The site posed a problem of mixed chemistry: a binder had to cover aromatic side chains on a largely helical surface while accommodating the charged and polar groups around them. The target was a Variovorax protein annotated as a transporter, possibly a single domain of it, and the binder was a nanobody. All structures and outcomes described here were computed, and none was tested in the laboratory.

Target sequence: MNPDIQLRHDVFAQLNWDPAVNACDVDVCVENGVVTLRGEVADEAQRQAAERAARRTEGLTTLQNRLIVRDSAGLHTLTQRTA

Starting nanobody: QVQLQESGGGLVQAGGSLRLSCAASGNTSSIYGDGWYRQAPGKERELVASIMSSGSTNYADSVKGRFTISRDNAKNTVYLQMNSLKPEDTAVYYCAALELSESYDDDGILTAKIYWGQGTQVTVSS

Here is the predicted structure of the unmutated complex.
Amino acid sequence: MNPDIQLRHDVFAQLNWDPAVNACDVDVCVENGVVTLRGEVADEAQRQAAERAARRTEGLTTLQNRLIVRDSAGLHTLTQRTA
Amino acid sequence: QVQLQESGGGLVQAGGSLRLSCAASGNTSSIYGDGWYRQAPGKERELVASIMSSGSTNYADSVKGRFTISRDNAKNTVYLQMNSLKPEDTAVYYCAALELSESYDDDGILTAKIYWGQGTQVTVSS
């Protein structure tokens, strides 16, 4: 089995086990042992929770957290301008 | 489809022990891991312990050193040994199984589904 595929599955499982993490818009990519989290989360607390969950994965050595925060205040910025 | 049945809950004095069991039936071939969650009244459900198919385990900080998760693959059963129980461990405990699947549409799109048991009450009296 390709170890990158196995690591991707392992990380994804950790994200979905953790009730503090909403992983529905999170993608996990693994290339040459380097794990990258990308996609969107609701806030910085979610971004940090996703990283902590991913780091619980046995065998993870390198993690790049490239999650973008959907600003909860920024939702008002995306759909309506603030004064 | 996976069905989960918990057993082993009950009333116990503080400092005591209980062992929870979770028997799985149905098609378990896609199950990647198993876990125990708990939910006390007025609180959110929390992950207590998990065990992956690899044997890798994780625990909530509040239970480390007191709880042990294990799996008997021949019986399709997951156990939670709970020692040194405290009143704050009082909750409904839920067995969970994580199914992973990969989408055919976009090579490597992963999805997860969690199957839940009906829950078993654990009450720790002071």
């Amino acid at each position: 089995m390709n170890p990158d595929i196995q690591l991707r599955h392992d990380v994804f499982a950790q994200l979905n086990w953790d009730p503090a993490v909403n992983a529905c818009d999170v993608d996990v990519c693994v290339e040459n042992g380097v794990v990258t989290l990308r996609g969107e989360v609701a806030d910085e607390a979610q971004r940090q929770a996703a990283e902590r969950a991913a780091r619980r994965t046995e065998g993870l050595t390198t993690l790049q957290n490239r999650l973008i925060v959907r600003d909860s205040a920024g939702l008002h910025t995306l759909t309506q301008r603030t004064a | 489809q996976v069905q989960l049945q918990e057993s082993g809950g009950g009333l116990v004095q503080a400092g005591g022990s209980l062992r929870l069991s979770c028997a799985a039936s149905g098609n378990t071939s896609s199950i990647y891991g198993d876990g125990w969650y708990r939910q006390a009244p007025g609180k959110e459900r929390e992950l207590v312990a998990s065990i992956m198919s690899s044997g890798s385990t994780n625990y909530a900080d509040s239970v480390k050193g007191r709880f042990t998760i294990s799996r008997d693959n021949a019986k399709n059963t997951v156990y939670l040994q709970m020692n040194s129980l405290k009143p704050e461990d009082t909750a409904v405990y839920y067995c969970a199984a994580l199914e992973l699947s990969e989408s055919y549409d976009d090579d490597g799109i992963l999805t997860a589904k969690i199957y839940w048991g009906q829950g078993t009450q654990v009450t720790v009296s002071s």

Residues were numbered sequentially along each chain, without an antibody numbering scheme. At the outset, the binder's Tyr37, Leu47, Met52, Ala96 and Leu98 surrounded the target's Trp17, while its CDR3 loop also reached the target's Arg8, His9, Phe12 and Asn16. Each step modified the best design so far, the current lead, and was compared with it.

Step 1 combined Tyr32His in CDR1 with Ala97Phe and Thr111Leu in CDR3, and predicted binding was greatly reduced. The binder's Tyr32 had hydrogen-bonded to the target's Gln6 and Asp10 and rested against His9 and Ala13, whereas the other replaced residues only grazed Trp17 and Phe12. The variant could not be placed reliably on the target, so the cause remained unresolved.

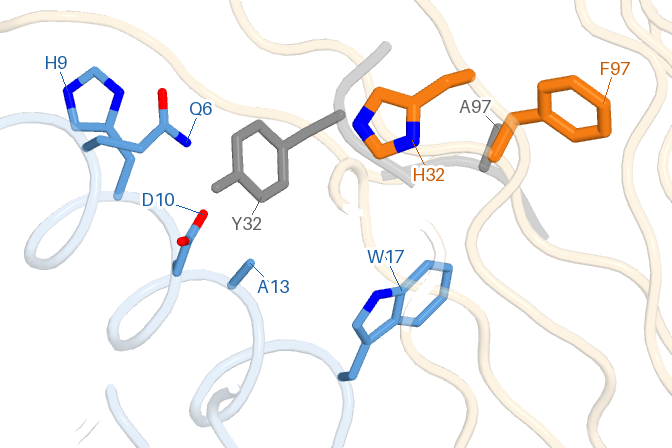
Tyr32His and Ala97Phe laid onto the earlier pose near the target's Gln6, His9, Asp10, Ala13 and Trp17, with old side chains gray, new ones orange and target residues blue. In every panel, a dashed line is a polar contact in that particular model; the description keeps to bonds found in a majority of the models.

Step 2 introduced Leu100Ile, Asp106Asn and Ile109Arg in CDR3, and the variant came out ahead in the prediction. Ile100 lay against the target's Phe12 and Ala13, where leucine had met His9 and Phe12. Arg109 formed a salt bridge with the target's Asp27, which isoleucine could not do, while position 106 had no persistent contact before or after. The binder's Ser50 also met Trp17, and its Asn58 gained hydrogen bonds to the target's Gln14 and Arg56 backbone. Charge pairing may have helped, but no replacement was isolated. All three were carried forward.

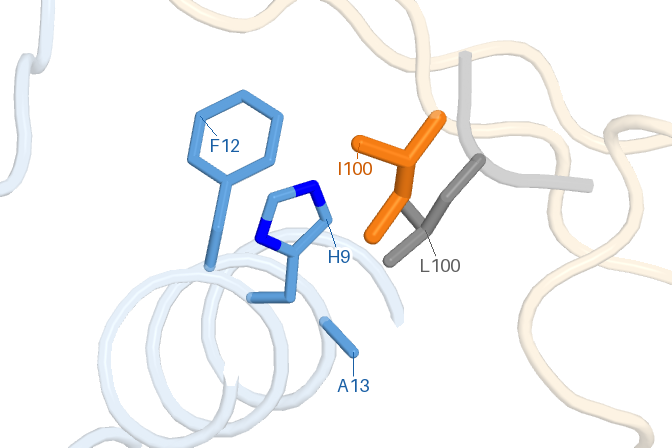
Leu100Ile beside the target's His9, Phe12 and Ala13.

In step 3, Met52Phe, Ser56Val and Asn58His in CDR2 lowered predicted affinity. Phe52 touched the target's Gln14 and Trp17 instead of Ala13 and Trp17. Valine, lacking a hydroxyl, lost serine's hydrogen bond to the target's Glu58, and histidine did not reproduce the bonds made by the binder's Asn58. The Arg109 salt bridge also disappeared. These polar losses probably outweighed the gains, which included a hydrogen bond from the binder's Ser50 to Trp17.

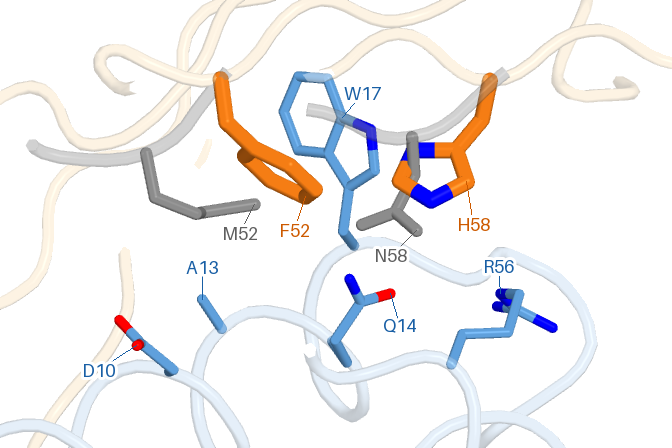
Met52Phe and Asn58His with the target's Asp10, Ala13, Gln14, Trp17 and Arg56.

Step 4 joined Tyr32His and Gly35Met in CDR1 to Ala112Val in CDR3, and computed binding went down sharply. His32 kept the target's His9 and the hydrogen bond to Asp10 but no longer packed against Asp10 or Ala13. Met35 added contact with Trp17, and Val112 met Phe12 and Asn16 as alanine had. The smaller ring at position 32 or crowding by the enlarged residues could have been responsible.

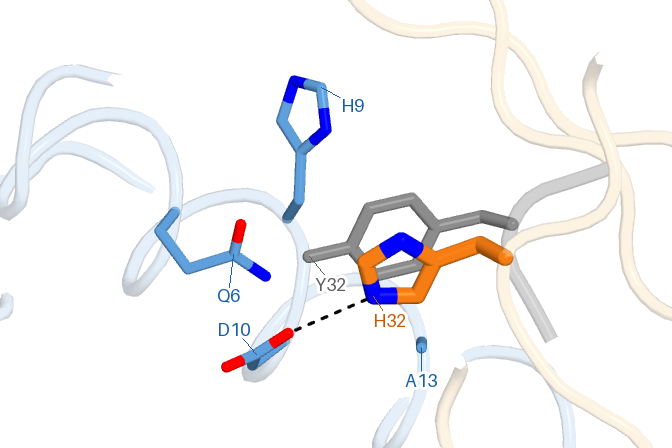
Tyr32His near the target's Gln6, His9, Asp10 and Ala13.

Thr111Ile, made alone in CDR3 in step 5, had a negative predicted effect. Both side chains only brushed the target's Phe12, so the added hydrophobicity bought no packing. The binder's Met52 lost contact with Ala13 and its Asn58 lost the bond to Gln14, suggesting an indirect shift in the fit.

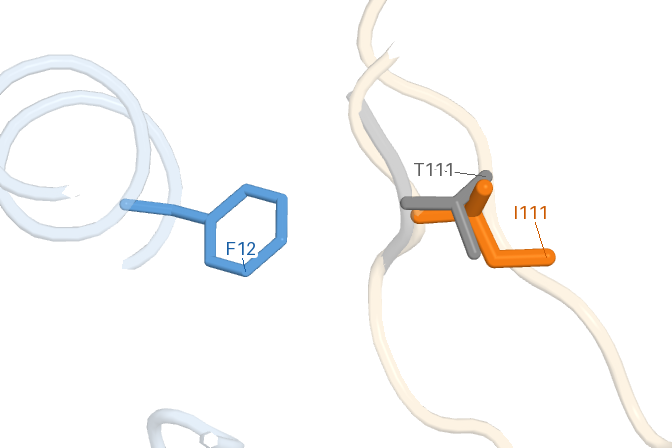
Thr111Ile beside the target's Phe12.

With Asp34Glu in CDR1 and Leu98Val in CDR3, step 6 fell far behind in the prediction. Position 34 remained marginal to the target's Trp17. Val98 kept Trp17 but lost Ala13, and the binder's Tyr32 lost its contacts with Asp10 and Ala13. Valine may have been too short to span this part of the helix, although Glu34 could also have contributed.

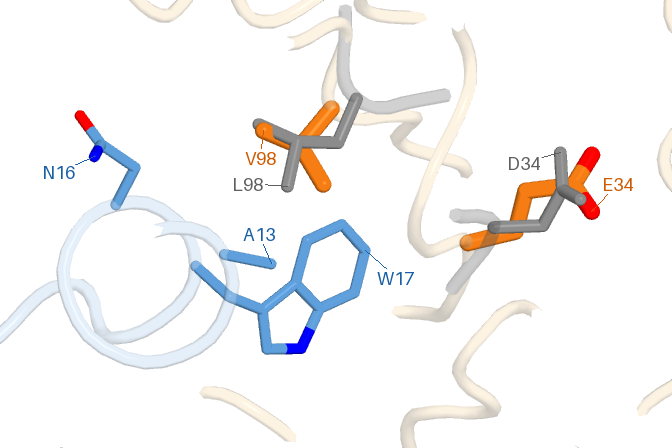
Leu98Val and Asp34Glu near the target's Ala13, Asn16 and Trp17.

Step 7 made Arg109His in CDR3, and predicted affinity was much lower. Histidine, shorter and mostly uncharged, gave up the salt bridge to the target's Asp27 and barely reached that residue or Arg8. The binder's Asn58 also lost its hydrogen bonds, and its Leu47 left Trp17. Arginine's reach and charge apparently helped to hold this lead's overall pose.

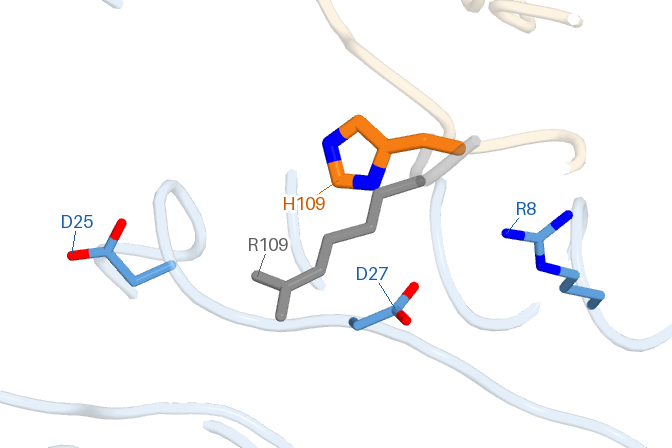
Arg109His with the target's Arg8, Asp25 and Asp27.

In step 8, Asp34Tyr in CDR1 and Ala112Ile in CDR3 greatly reduced predicted binding. The binder's Asp34 had sat at the edge of the target's Trp17, and its Ala112 against Phe12 and Asn16. No dependable binding arrangement emerged, and crowding by either larger side chain was only a possible explanation.

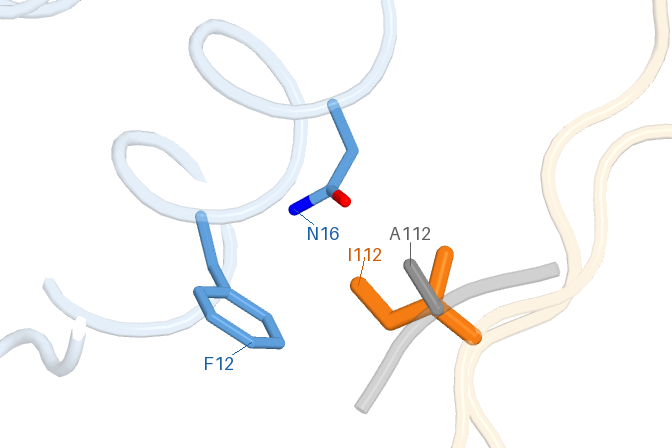
Ala112Ile beside the target's Phe12 and Asn16.

Step 9 paired Gly35Phe in CDR1 with Ala112Met in CDR3, and the predicted effect was strongly negative. Bulky residues replaced a glycine near the target's Trp17 and an alanine against Phe12 and Asn16, and the position of the binder became uncertain. Together with steps 4 and 8, this suggested limited room, though neither position was varied alone.

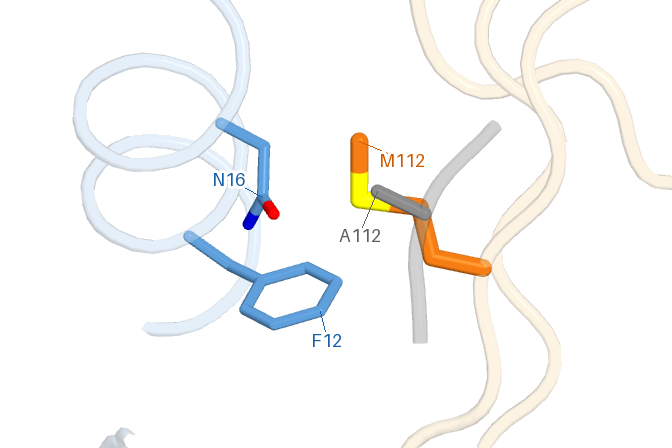
Ala112Met beside the target's Phe12 and Asn16.

Step 10 made Leu98Met in CDR3, and computed binding went up. Methionine retained the target's Ala13 and Trp17 and extended to Asn16, while the binder's Met52 gained contact with Gln14. A longer, flexible, unbranched side chain seemed to follow the helix better, consistent with the shorter valine's loss of Ala13 in step 6. Met98 entered the current lead.

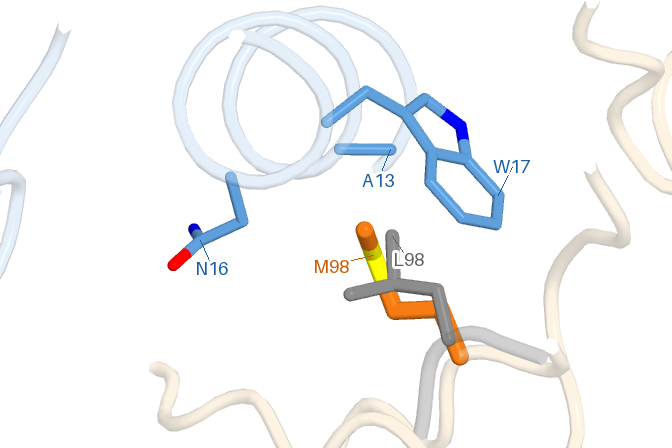
Leu98Met against the target's Ala13, Asn16 and Trp17.

Gly33Ser in CDR1 and Glu99Ile in CDR3 improved predicted binding in step 11. Where glycine had scarcely met the target's Trp17, serine packed against it and formed a hydrogen bond. The binder's Ala96 also settled against Trp17, its Met52 against Asp10, and its Ser56 against the target's Glu58. Neither residue at position 99 made a lasting target contact. Serine therefore offered the more direct explanation, but an effect of Ile99 on loop shape or charge was not excluded. Both were retained.

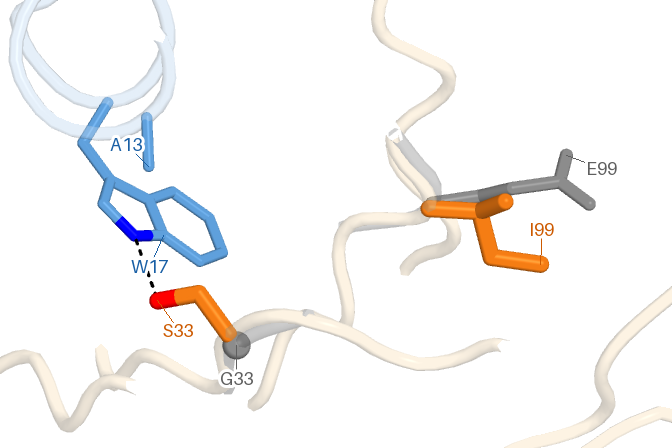
Gly33Ser and Glu99Ile near the target's Ala13 and Trp17.

The step 12 variant, carrying Met52Val and Ser56Asn in CDR2, came out behind in the prediction. Methionine had covered the target's Asp10, Ala13 and Gln14, whereas valine only skimmed Asp10 and Ala13. Asn56 still touched the target's Glu58 but lacked serine's hydrogen bond. Lost reach and lost bond geometry were both plausible causes.

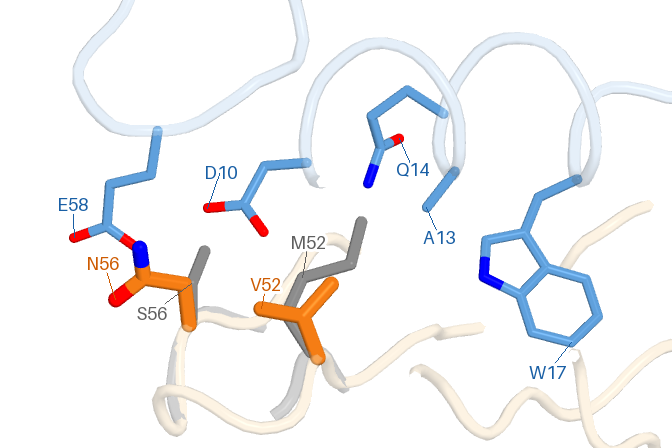
Met52Val and Ser56Asn with the target's Asp10, Ala13, Gln14, Trp17 and Glu58.

Step 13 brought Ser50Gly in CDR2 and Leu110Val in CDR3, and computed binding dropped steeply. Gly50 no longer touched the target's Trp17, and Val110 kept Phe12 but lost Arg8 and His9. The binder's Asn58 lost its bond to the target's Arg56 backbone, although Tyr32 gained one to Gln6. The shortened side chains probably left gaps around the target's aromatic residues.

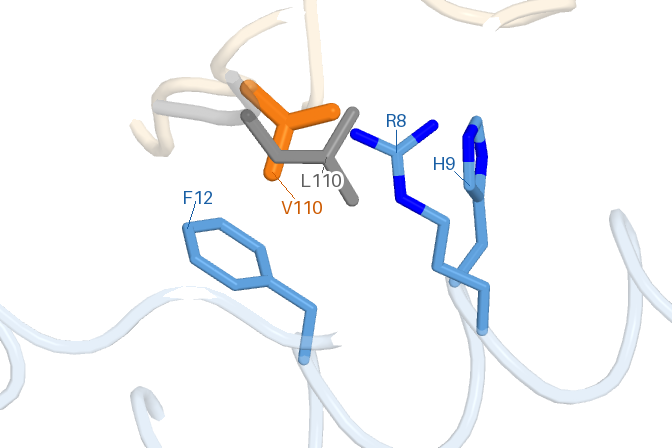
Leu110Val near the target's Arg8, His9 and Phe12.

After Gly108Ala in CDR3 in step 14, predicted binding was essentially unchanged. Both residues hydrogen-bonded to the target's Arg8 through their own backbone, which likely explained why the added methyl group mattered little. The current lead kept glycine.

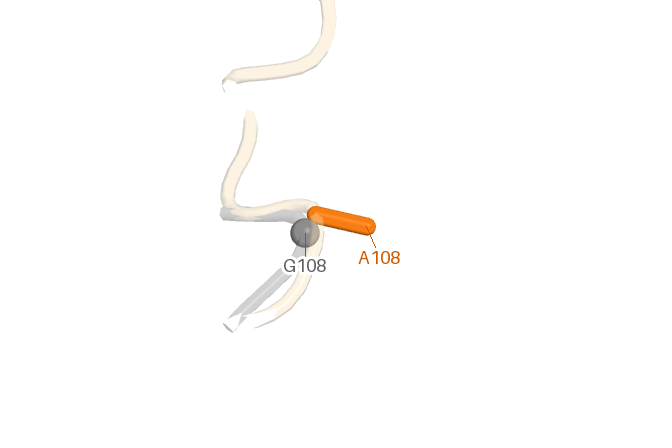
Gly108Ala, with no target residue close enough to be drawn.

Step 15 made Ala96Asn at the base of CDR3, and predicted affinity was far lower. The alanine methyl group had lain against the target's Trp17, and with asparagine no credible placement was obtained. Since this replacement stood alone, it pointed to a snug, nonpolar spot ill suited to a larger amide.

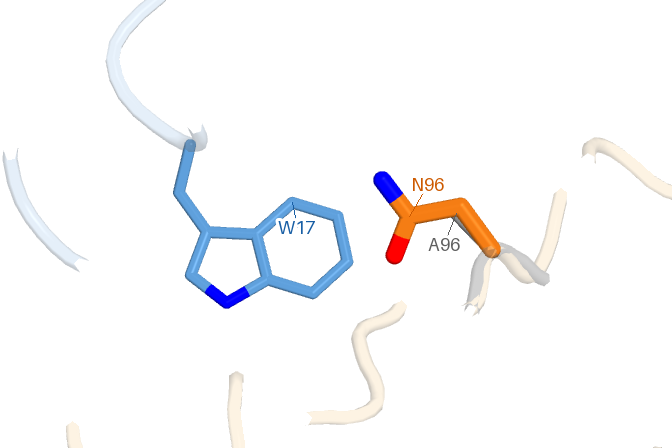
Ala96Asn laid onto the earlier pose beside the target's Trp17.

In step 16, Tyr32Met in CDR1 and Ala96Met in CDR3 had a large negative predicted effect. Met32 lacked the hydroxyl that tyrosine offered to the target's Gln6 backbone and Asp10, as well as the ring that lay on His9. Met96 added bulk where alanine had met Trp17. The complex was too uncertain to separate these effects.

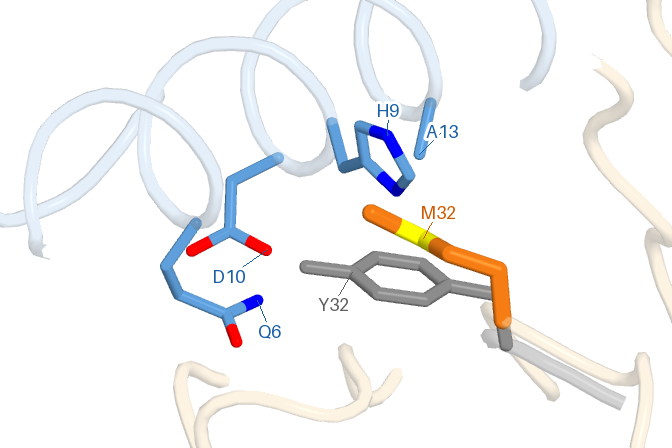
Tyr32Met near the target's Gln6, His9, Asp10 and Ala13.

Step 17 combined Ala96Pro, Arg109Leu and Leu110Ile in CDR3, and the variant came out far behind in the prediction, with no trustworthy pose. Proline could have distorted the backbone next to the target's Trp17, and isoleucine's different branching could have disturbed packing on Arg8, His9 and Phe12. The binder's Arg109 only grazed Arg8 and Asp27 in the current lead, so a broken salt bridge was not an evident cause.

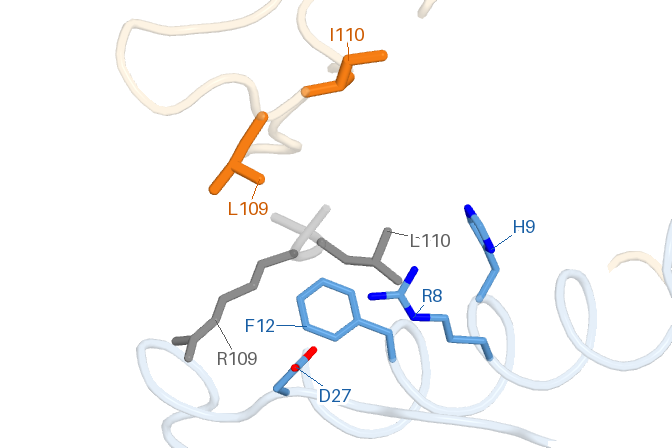
Leu110Ile and Arg109Leu laid onto the earlier pose near the target's Arg8, His9, Phe12 and Asp27.

The best design overall was the lead from step 11, containing Gly33Ser, Leu98Met, Glu99Ile, Leu100Ile, Asp106Asn and Ile109Arg. It came out far ahead of the start in the prediction, and its interface was modelled with confidence.

Final nanobody: QVQLQESGGGLVQAGGSLRLSCAASGNTSSIYSDGWYRQAPGKERELVASIMSSGSTNYADSVKGRFTISRDNAKNTVYLQMNSLKPEDTAVYYCAAMIISESYDNDGRLTAKIYWGQGTQVTVSS

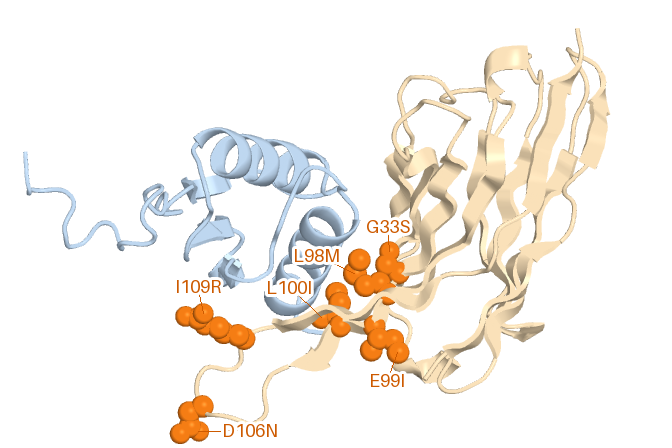
The final complex, with the target pale blue, the binder pale orange and side chains that differ from the start as orange spheres.

The predictions favored close enclosure of the target's Trp17 by the binder's small Ser33, Ser50 and Ala96, together with Tyr37, Ile114 and a long, flexible Met98. Along the same helix, they favored aliphatic Ile100 and Leu110 over the target's His9 and Phe12, a compact Ala112 against Phe12 and Asn16, and Met52 across Asp10, Ala13 and Gln14.

Around this core, the favored design supplied polar partners: the binder's Tyr32 for the target's Asp10 and Gln6 backbone, Ser56 for the target's Glu58, and Asn58 for the target's Gln14 and Arg56 backbone. The target's Arg8 paired with the binder's Glu102 and the backbone at position 108. Arginine was preferred to histidine at binder position 109, although its salt bridge to Asp27 did not persist in the final model.

The clearest replacements to avoid were Ala96Asn, Arg109His and, less severely, Thr111Ile, each unfavorable on its own. On the weaker evidence of combined replacements, the predictions also disfavored added bulk at binder positions 34, 35 and 112, shorter side chains at 50, 52, 98 and 110, and giving up the hydrogen bonds of Tyr32, Ser56 and Asn58.